Mutations in a minibinder against bacterial D,D-heptose 1,7-bisphosphate phosphatase

The starting design is a 68-residue minibinder that rests its first and third helices and its C-terminal loop on a loop-rich surface of bacterial D,D-heptose 1,7-bisphosphate phosphatase.

Target: MIKKRAIFLDRDGVINKKAKEHDYIKNWGEFEFLPHVADVISQLNKKFLVVVASNQQGISRGLMTLDDVNSIHANMKSELKKSNAIIDKIYVCPHYIKERCACRKPEPGMILQAAKELGIDLPNSYMIGDSITDIEAGKKAGCKTVLFGDTTAMQKVKPDFIARTILEIPNFIG

Starting design: QGEKPTKEENWELYRLAQELVKKYSDLEEIKRRFREEMRRRGYSDERIEVMLPTFVDFVEDIRNGEYR

This is the structural model for those sequences.
Amino acid sequence: MIKKRAIFLDRDGVINKKAKEHDYIKNWGEFEFLPHVADVISQLNKKFLVVVASNQQGISRGLMTLDDVNSIHANMKSELKKSNAIIDKIYVCPHYIKERCACRKPEPGMILQAAKELGIDLPNSYMIGDSITDIEAGKKAGCKTVLFGDTTAMQKVKPDFIARTILEIPNFIG
Amino acid sequence: QGEKPTKEENWELYRLAQELVKKYSDLEEIKRRFREEMRRRGYSDERIEVMLPTFVDFVEDIRNGEYR
Repeated sequence: MIKKRAIFLDRDGVINKKAKEHDYIKNWGEFEFLPHVADVISQLNKKFLVVVASNQQGISRGLMTLDDVNSIHANMKSELKKSNAIIDKIYVCPHYIKERCACRKPEPGMILQAAKELGIDLPNSYMIGDSITDIEAGKKAGCKTVLFGDTTAMQKVKPDFIARTILEIPNFIG
Repeated sequence: QGEKPTKEENWELYRLAQELVKKYSDLEEIKRRFREEMRRRGYSDERIEVMLPTFVDFVEDIRNGEYR
């Protein structure tokens, strides 16, 4: 059986601009793509499944509904499709950190679930995120890891790769 | 029983937690200010006590930087 390779993406800080401190992306009007995301995803689609793994504790905190998040994701996918960029699956952890669930990053549960459901070859797949929790989730799942964004701050984890922009991702994805 | 805060109430609690954490560091002082303010907004003492645990969790989220 031939397993598929995947690129796992965090949403906030990788696909879209983060909300302001102590706020959330609550509706489509607040969602702003980061530069070049659609073009790079379209390029990655040629060789990989592209899978989103996102913590959204605003749901369990009662600040958003699952329907709010689903509406954002429907619009996100629709806009990406205009540039021939496809998200194959989106996984959301809705839990509050105090619930200590298996799916909230840095736990690998969303990545492991995707691998089971989609037949993903995790050792040859990548987790891309802008935070320590993304790198830890990727490592625990057995993925290669890419720390994304400004890396001038002290690093507390050892990612396999570092990328300042999404344009660099195709350069080291084999 | 329909006692949990509504989405609108949760945002009210979250914004109030943000305001109070800026001004006070003592959790018991923050709780006293919370009760006083919610009474001014017209909430019953019963409703305030139902909302208090959620408010405290928001205070902790803000202090720890855990808002995502």

Helix 1 lies along the target loops bearing His22 and Leu63, helix 3 reaches target Arg61, Tyr96 and Lys98, and the terminal loop forms hydrogen bonds through its backbone. All structures and binding effects described here are computed, not measured. Each variant is made from the parent, the best design so far, and mutations always refer to the binder.

1. R15D+F58N replaces Arg15, which forms a salt bridge with target Asp23, and Phe58, which lies against target Arg61 and Leu63. The pair is predicted to impair binding greatly. Asp15 finds no stable partner, and Asn58 hydrogen-bonds to target Arg61 but leaves Leu63. Lost charge pairing, lost nonpolar contact or both could be responsible.

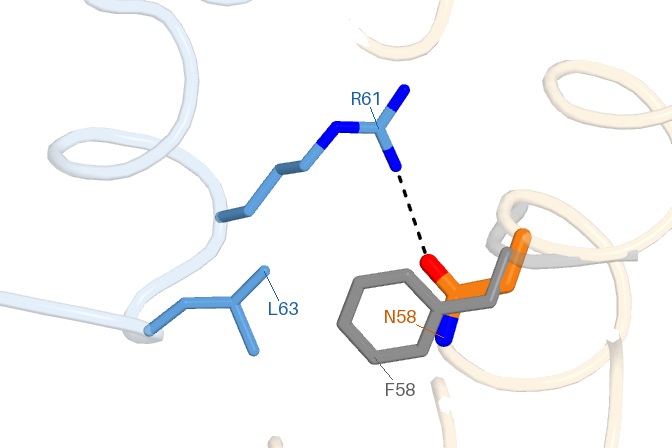
F58N beside target Arg61 and Leu63, with the old side chain gray, the new one orange and target residues blue. Only one of the repeated predictions is pictured each time, with dashes for its possible hydrogen bonds; the description keeps to bonds found in a majority of the models.

2. N10W+Y14F alters two helix 1 residues: Asn10 hydrogen-bonds to the backbone of target Gly62, and Tyr14 to that of His22 while touching target Tyr24 and Leu63. A large impairment of binding is predicted. The variant cannot be placed reliably, so its contacts are unknown; tryptophan may be too bulky beside target Gly62.

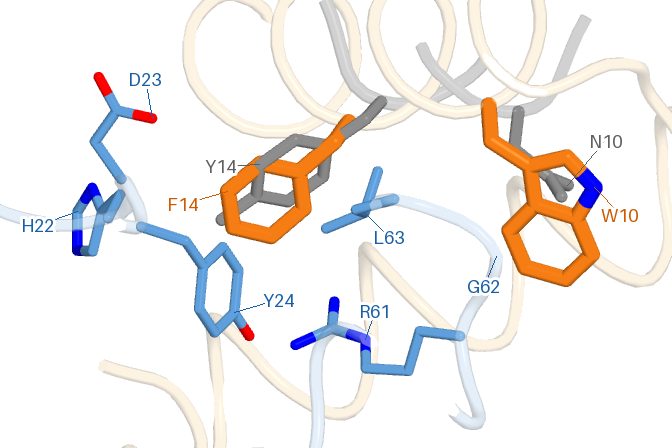
N10W+Y14F with target His22, Tyr24, Gly62 and Leu63.

3. K7I+Q18E changes Lys7, which touches target Leu63 and pairs with Asp68, and Gln18, which hydrogen-bonds to the target His22 backbone. This variant is predicted to improve binding and becomes the parent. Ile7 nestles against target Leu63 and Met64, while Glu18 contacts and hydrogen-bonds to His22. Either gain may outweigh the lost salt bridge and the reduced contacts of binder Tyr14.

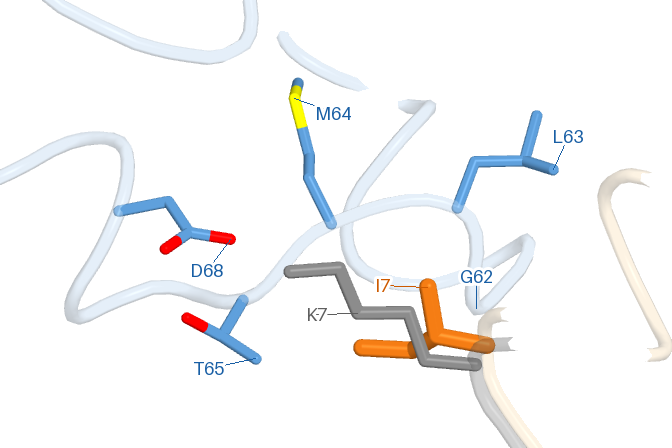
K7I with target Leu63, Met64 and Asp68.

4. In E18F+D61Q+E66N+Y67F, the original residues contact, respectively, target His22; Arg61 and Tyr96; Gln57 and Ile97; and Glu21, His22 and Tyr24. The set is predicted to impair binding severely. Packing survives, but the salt bridge to target Arg61 becomes a hydrogen bond, and the hydrogen bonds these positions made to His22, Gln57 and Tyr24 disappear. Packing alone seems insufficient here.

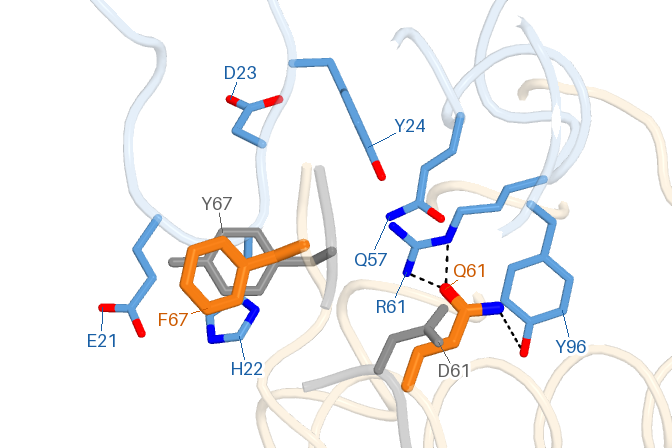
D61Q+Y67F with target His22, Tyr24, Arg61 and Tyr96.

5. N10E+E18Q+E60K+E66K changes the charge of residues that meet target Gly62, His22, Lys98 and Ile97, in that order. The mutations are predicted to impair binding strongly. No dependable pose emerges. Lys60 may repel target Lys98, and Glu10 cannot donate a side-chain hydrogen bond as asparagine can.

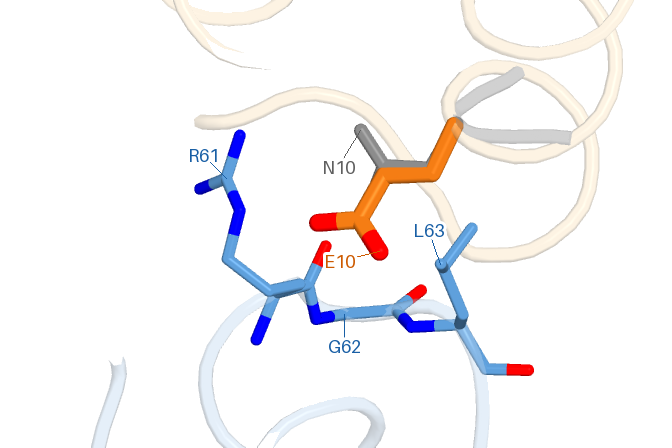
N10E, overlaid on the parent's pose, with target Arg61, Gly62 and Leu63.

6. Y14W+D57E+Y67L+R68K replaces Tyr14, lying on target His22; Asp57, paired with target Lys98; and Tyr67 and Arg68, whose backbones bond to target Tyr24, Gln57 and Arg104. The prediction is a large impairment of binding. Trp14 engages target His22 and Leu63, but the other new residues only graze the surface, suggesting that helix 3 and the terminal loop have loosened.

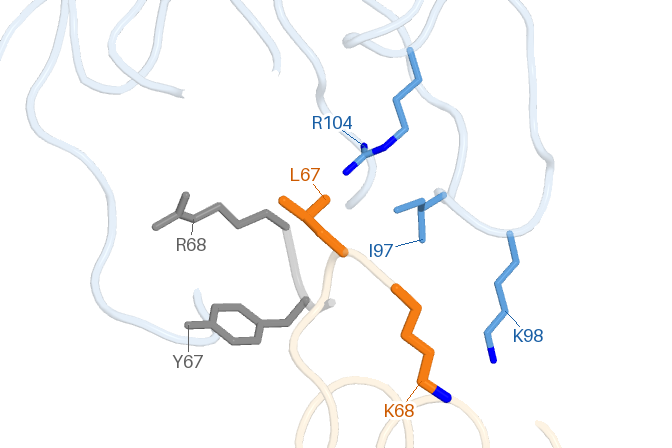
Y67L+R68K with target Ile97, Lys98 and Arg104, the parent overlaid on the variant's pose.

7. I7T+W11R exchanges Ile7, against target Leu63 and Met64, and Trp11, which spans target Tyr24, Lys26 and Leu63 and hydrogen-bonds to the Leu63 backbone. Together they are predicted to impair binding greatly. Thr7 makes only glancing contact, while Arg11 keeps the hydrogen bond and pairs with target Asp68 but loses Tyr24. The salt bridge apparently cannot replace nonpolar packing.

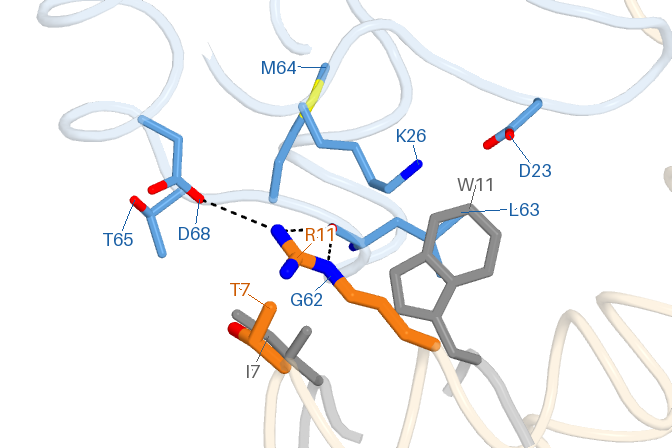
I7T+W11R with target Lys26, Leu63, Met64 and Asp68.

8. W11K+E18Y removes the same tryptophan from target Tyr24, Lys26 and Leu63, along with the glutamate bonded to His22. This is predicted to impair binding severely. Lys11 reaches only target Lys26, Tyr18 touches target His22 without a hydrogen bond, and both salt bridges to target Lys98 vanish. A slender lysine probably cannot cover the surface that an indole ring does.

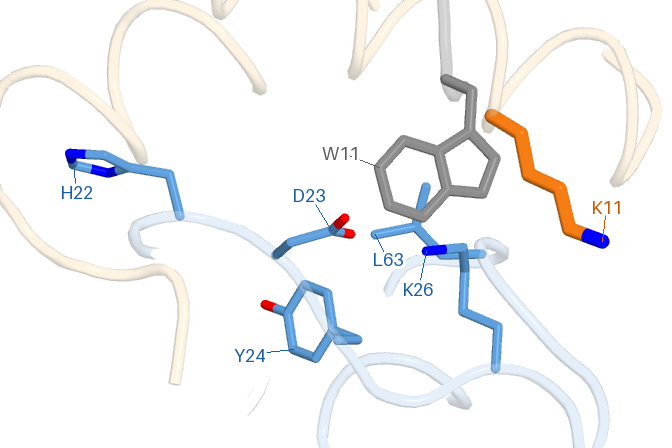
W11K with target Tyr24, Lys26 and Leu63.

9. N10Y+E18A+E66P+R68I affects Asn10 and Glu18, bonded to target Gly62 and His22, and two loop residues whose backbones bond to target Gln57 and Arg104. It is predicted to impair binding strongly. The binder's placement is too uncertain for contacts to explain this, although every replacement of Asn10 so far has coincided with such uncertainty.

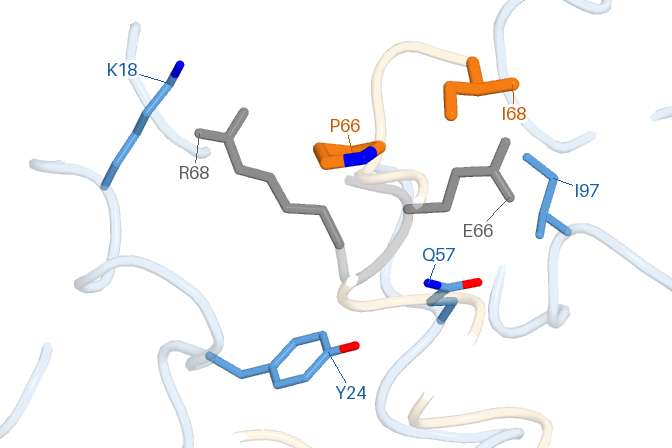
E66P+R68I, overlaid on the parent's pose, with target Lys18, Gln57 and Ile97.

10. F58Y+Y67R modifies Phe58, resting on target Arg61 and Leu63, and Tyr67, which contacts target Glu21, His22 and Tyr24. Binding is predicted to be greatly impaired. Tyr58 retains its packing and adds a hydrogen bond to the target Arg61 backbone. Arg67 holds only a backbone bond to target Arg104, and binder Glu66 disengages, making the loop the likelier cause.

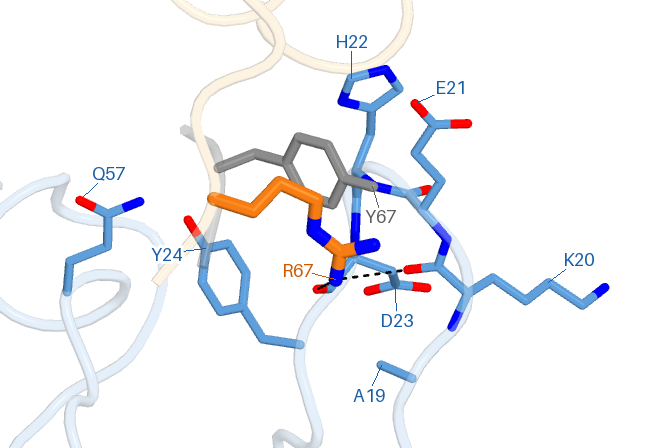
Y67R with target Glu21, His22 and Tyr24.

11. I62E+R68K substitutes Ile62, which touches target His22, and Arg68, whose backbone bonds to target Gln57 and Arg104. The pair is predicted to impair binding. Glu62 hydrogen-bonds to target His22 while binder Glu18 ceases to, so the two carboxylates may compete. Lys68 keeps the bond to target Gln57 but sits near the like-charged target Lys18, and binder Glu66 loses its contacts.

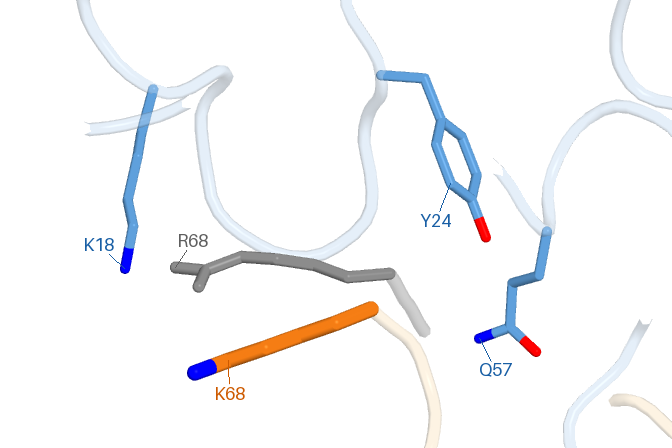
R68K with target Lys18, Tyr24 and Gln57.

12. I62L+E66D changes Ile62, beside target His22, and Glu66, which touches target Ile97 and bonds through its backbone to Gln57. Predicted binding is essentially unchanged, and the parent is retained. Both new residues reproduce the old contacts, suggesting some freedom of shape when the chemistry is preserved.

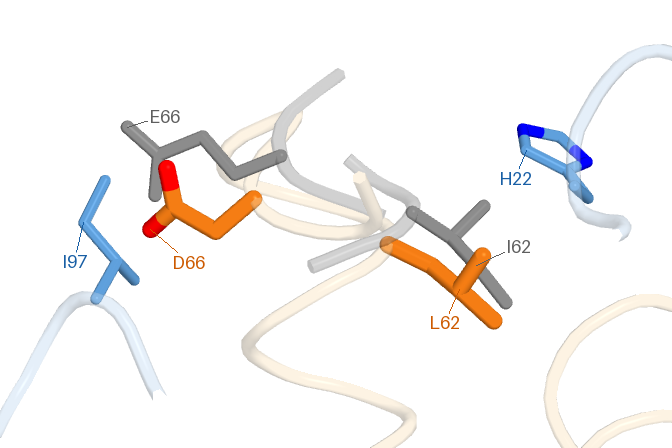
I62L+E66D with target His22 and Ile97.

13. W11K+D57E replaces Trp11, on target Tyr24, Lys26 and Leu63, and Asp57, paired with target Lys98. The combination is predicted to impair binding severely. Lys11 scarcely reaches the target, Glu57 pairs with target Arg61 instead, and binder Glu60 also releases Lys98. Loss of the indole is again a plausible contributor.

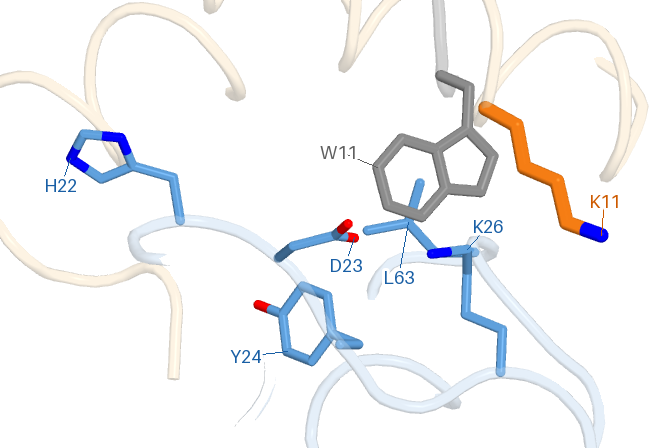
W11K with target Asp23, Tyr24, Lys26 and Leu63.

14. I7K+W11K+D57E+D61E puts lysines at two positions that cover target Leu63 and lengthens the aspartates paired with target Lys98 and Arg61. A large impairment of binding is predicted. The modelled complex is unreliable, but placing two charges on a nonpolar patch would be expected to be costly.

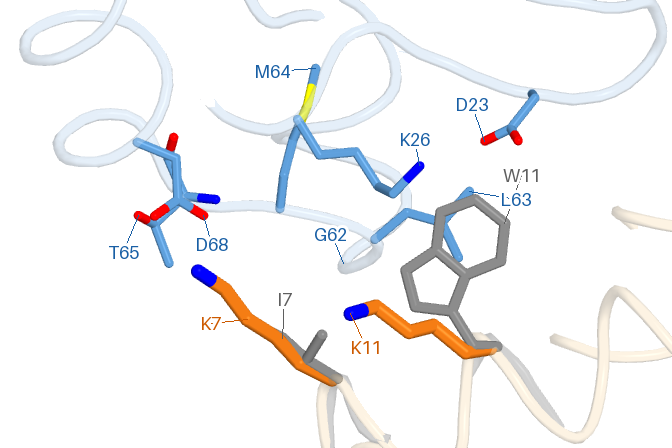
I7K+W11K, overlaid on the parent's pose, with target Lys26, Leu63 and Met64.

15. L13A+Y14F+D61A+Y67M changes Leu13, which has no stable target contact; Tyr14, on target His22; Asp61, bonded to target Arg61 and Tyr96; and Tyr67, on target Glu21, His22 and Tyr24. The variant is predicted to improve binding, and all four mutations are carried forward. Phe14 touches target His22 and Leu63. Met67 fits against target His22, Tyr24 and Arg61, its backbone bonding to Tyr24 and Gln57. These gains may offset the near absence of contact at Ala61, though no single mutation can be credited.

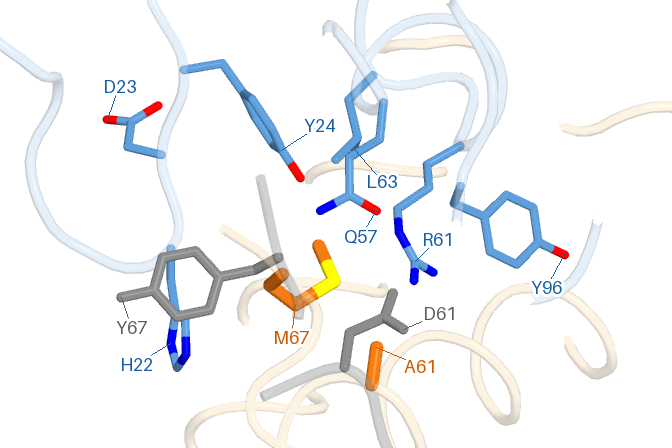
D61A+Y67M with target His22, Tyr24, Gln57, Arg61 and Tyr96.

16. F14L+V50I exchanges Phe14, against target His22 and Leu63, and Val50, a helix 3 residue without lasting target contact. The pair is predicted to improve binding, giving a new parent. Leu14 touches only target Leu63, Ile50 gains no partner, and binder Asp57 loses its salt bridge to target Lys98. The contacts do not explain the gain.

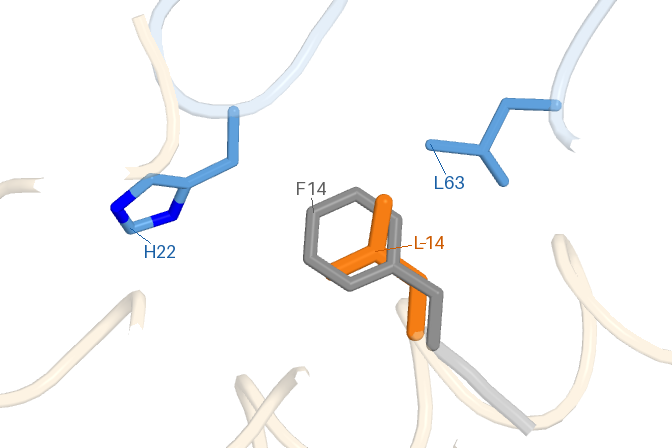
F14L with target His22 and Leu63.

17. I7Q+W11T replaces Ile7, on target Leu63 and Met64, and Trp11, which now covers target Asp23, Tyr24, Lys26 and Leu63. It is predicted to impair binding greatly. Gln7 keeps both neighbours, whereas Thr11 merely brushes target Leu63, pointing to the missing tryptophan as the likelier cause.

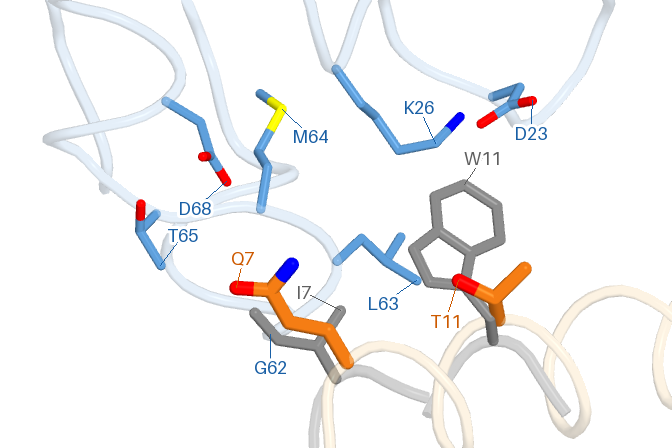
I7Q+W11T with target Asp23, Lys26, Leu63 and Met64.

The best design is variant 16, which carries K7I+L13A+Y14L+Q18E+V50I+D61A+Y67M and is predicted to bind far better than the starting design.

Final design: QGEKPTIEENWEALRLAEELVKKYSDLEEIKRRFREEMRRRGYSDERIEIMLPTFVDFVEAIRNGEMR

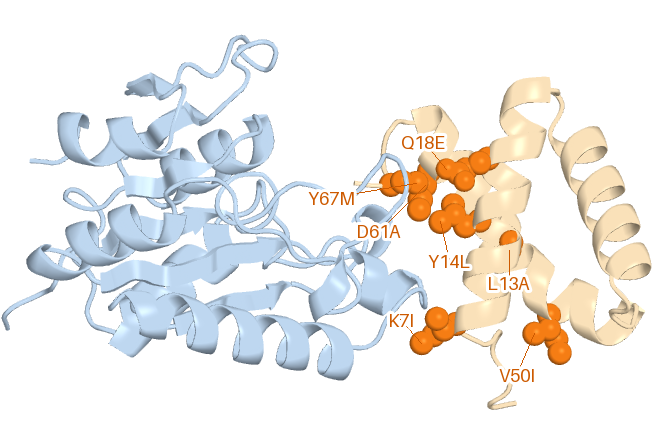
The final complex, with the target pale blue, the binder pale orange and side chains that differ from the start as orange spheres.

The predictions favor a binder that covers target Leu63 with nonpolar side chains, here Ile7, Trp11, Leu14 and Phe58. Tryptophan at position 11 supplies both broad packing and a hydrogen bond to the target backbone, whereas position 14 needs no aromatic ring. Around this patch, the favored polar residues are Asn10 at target Gly62, Arg15 at target Asp23, Glu18 at target His22 and Glu60 at target Lys98. Position 62 suits isoleucine or leucine, and position 61 can do without its acid. In the terminal loop, the favored arrangement has methionine at position 67 and backbone hydrogen bonds to target Tyr24 and Gln57.

The predictions disfavor replacing Asn10 or Trp11, reversing the charge at position 15 or 60, placing an acid at 62, and making loop changes that lose the bond to target Tyr24. Because every variant combines mutations, these preferences for individual positions remain inferences.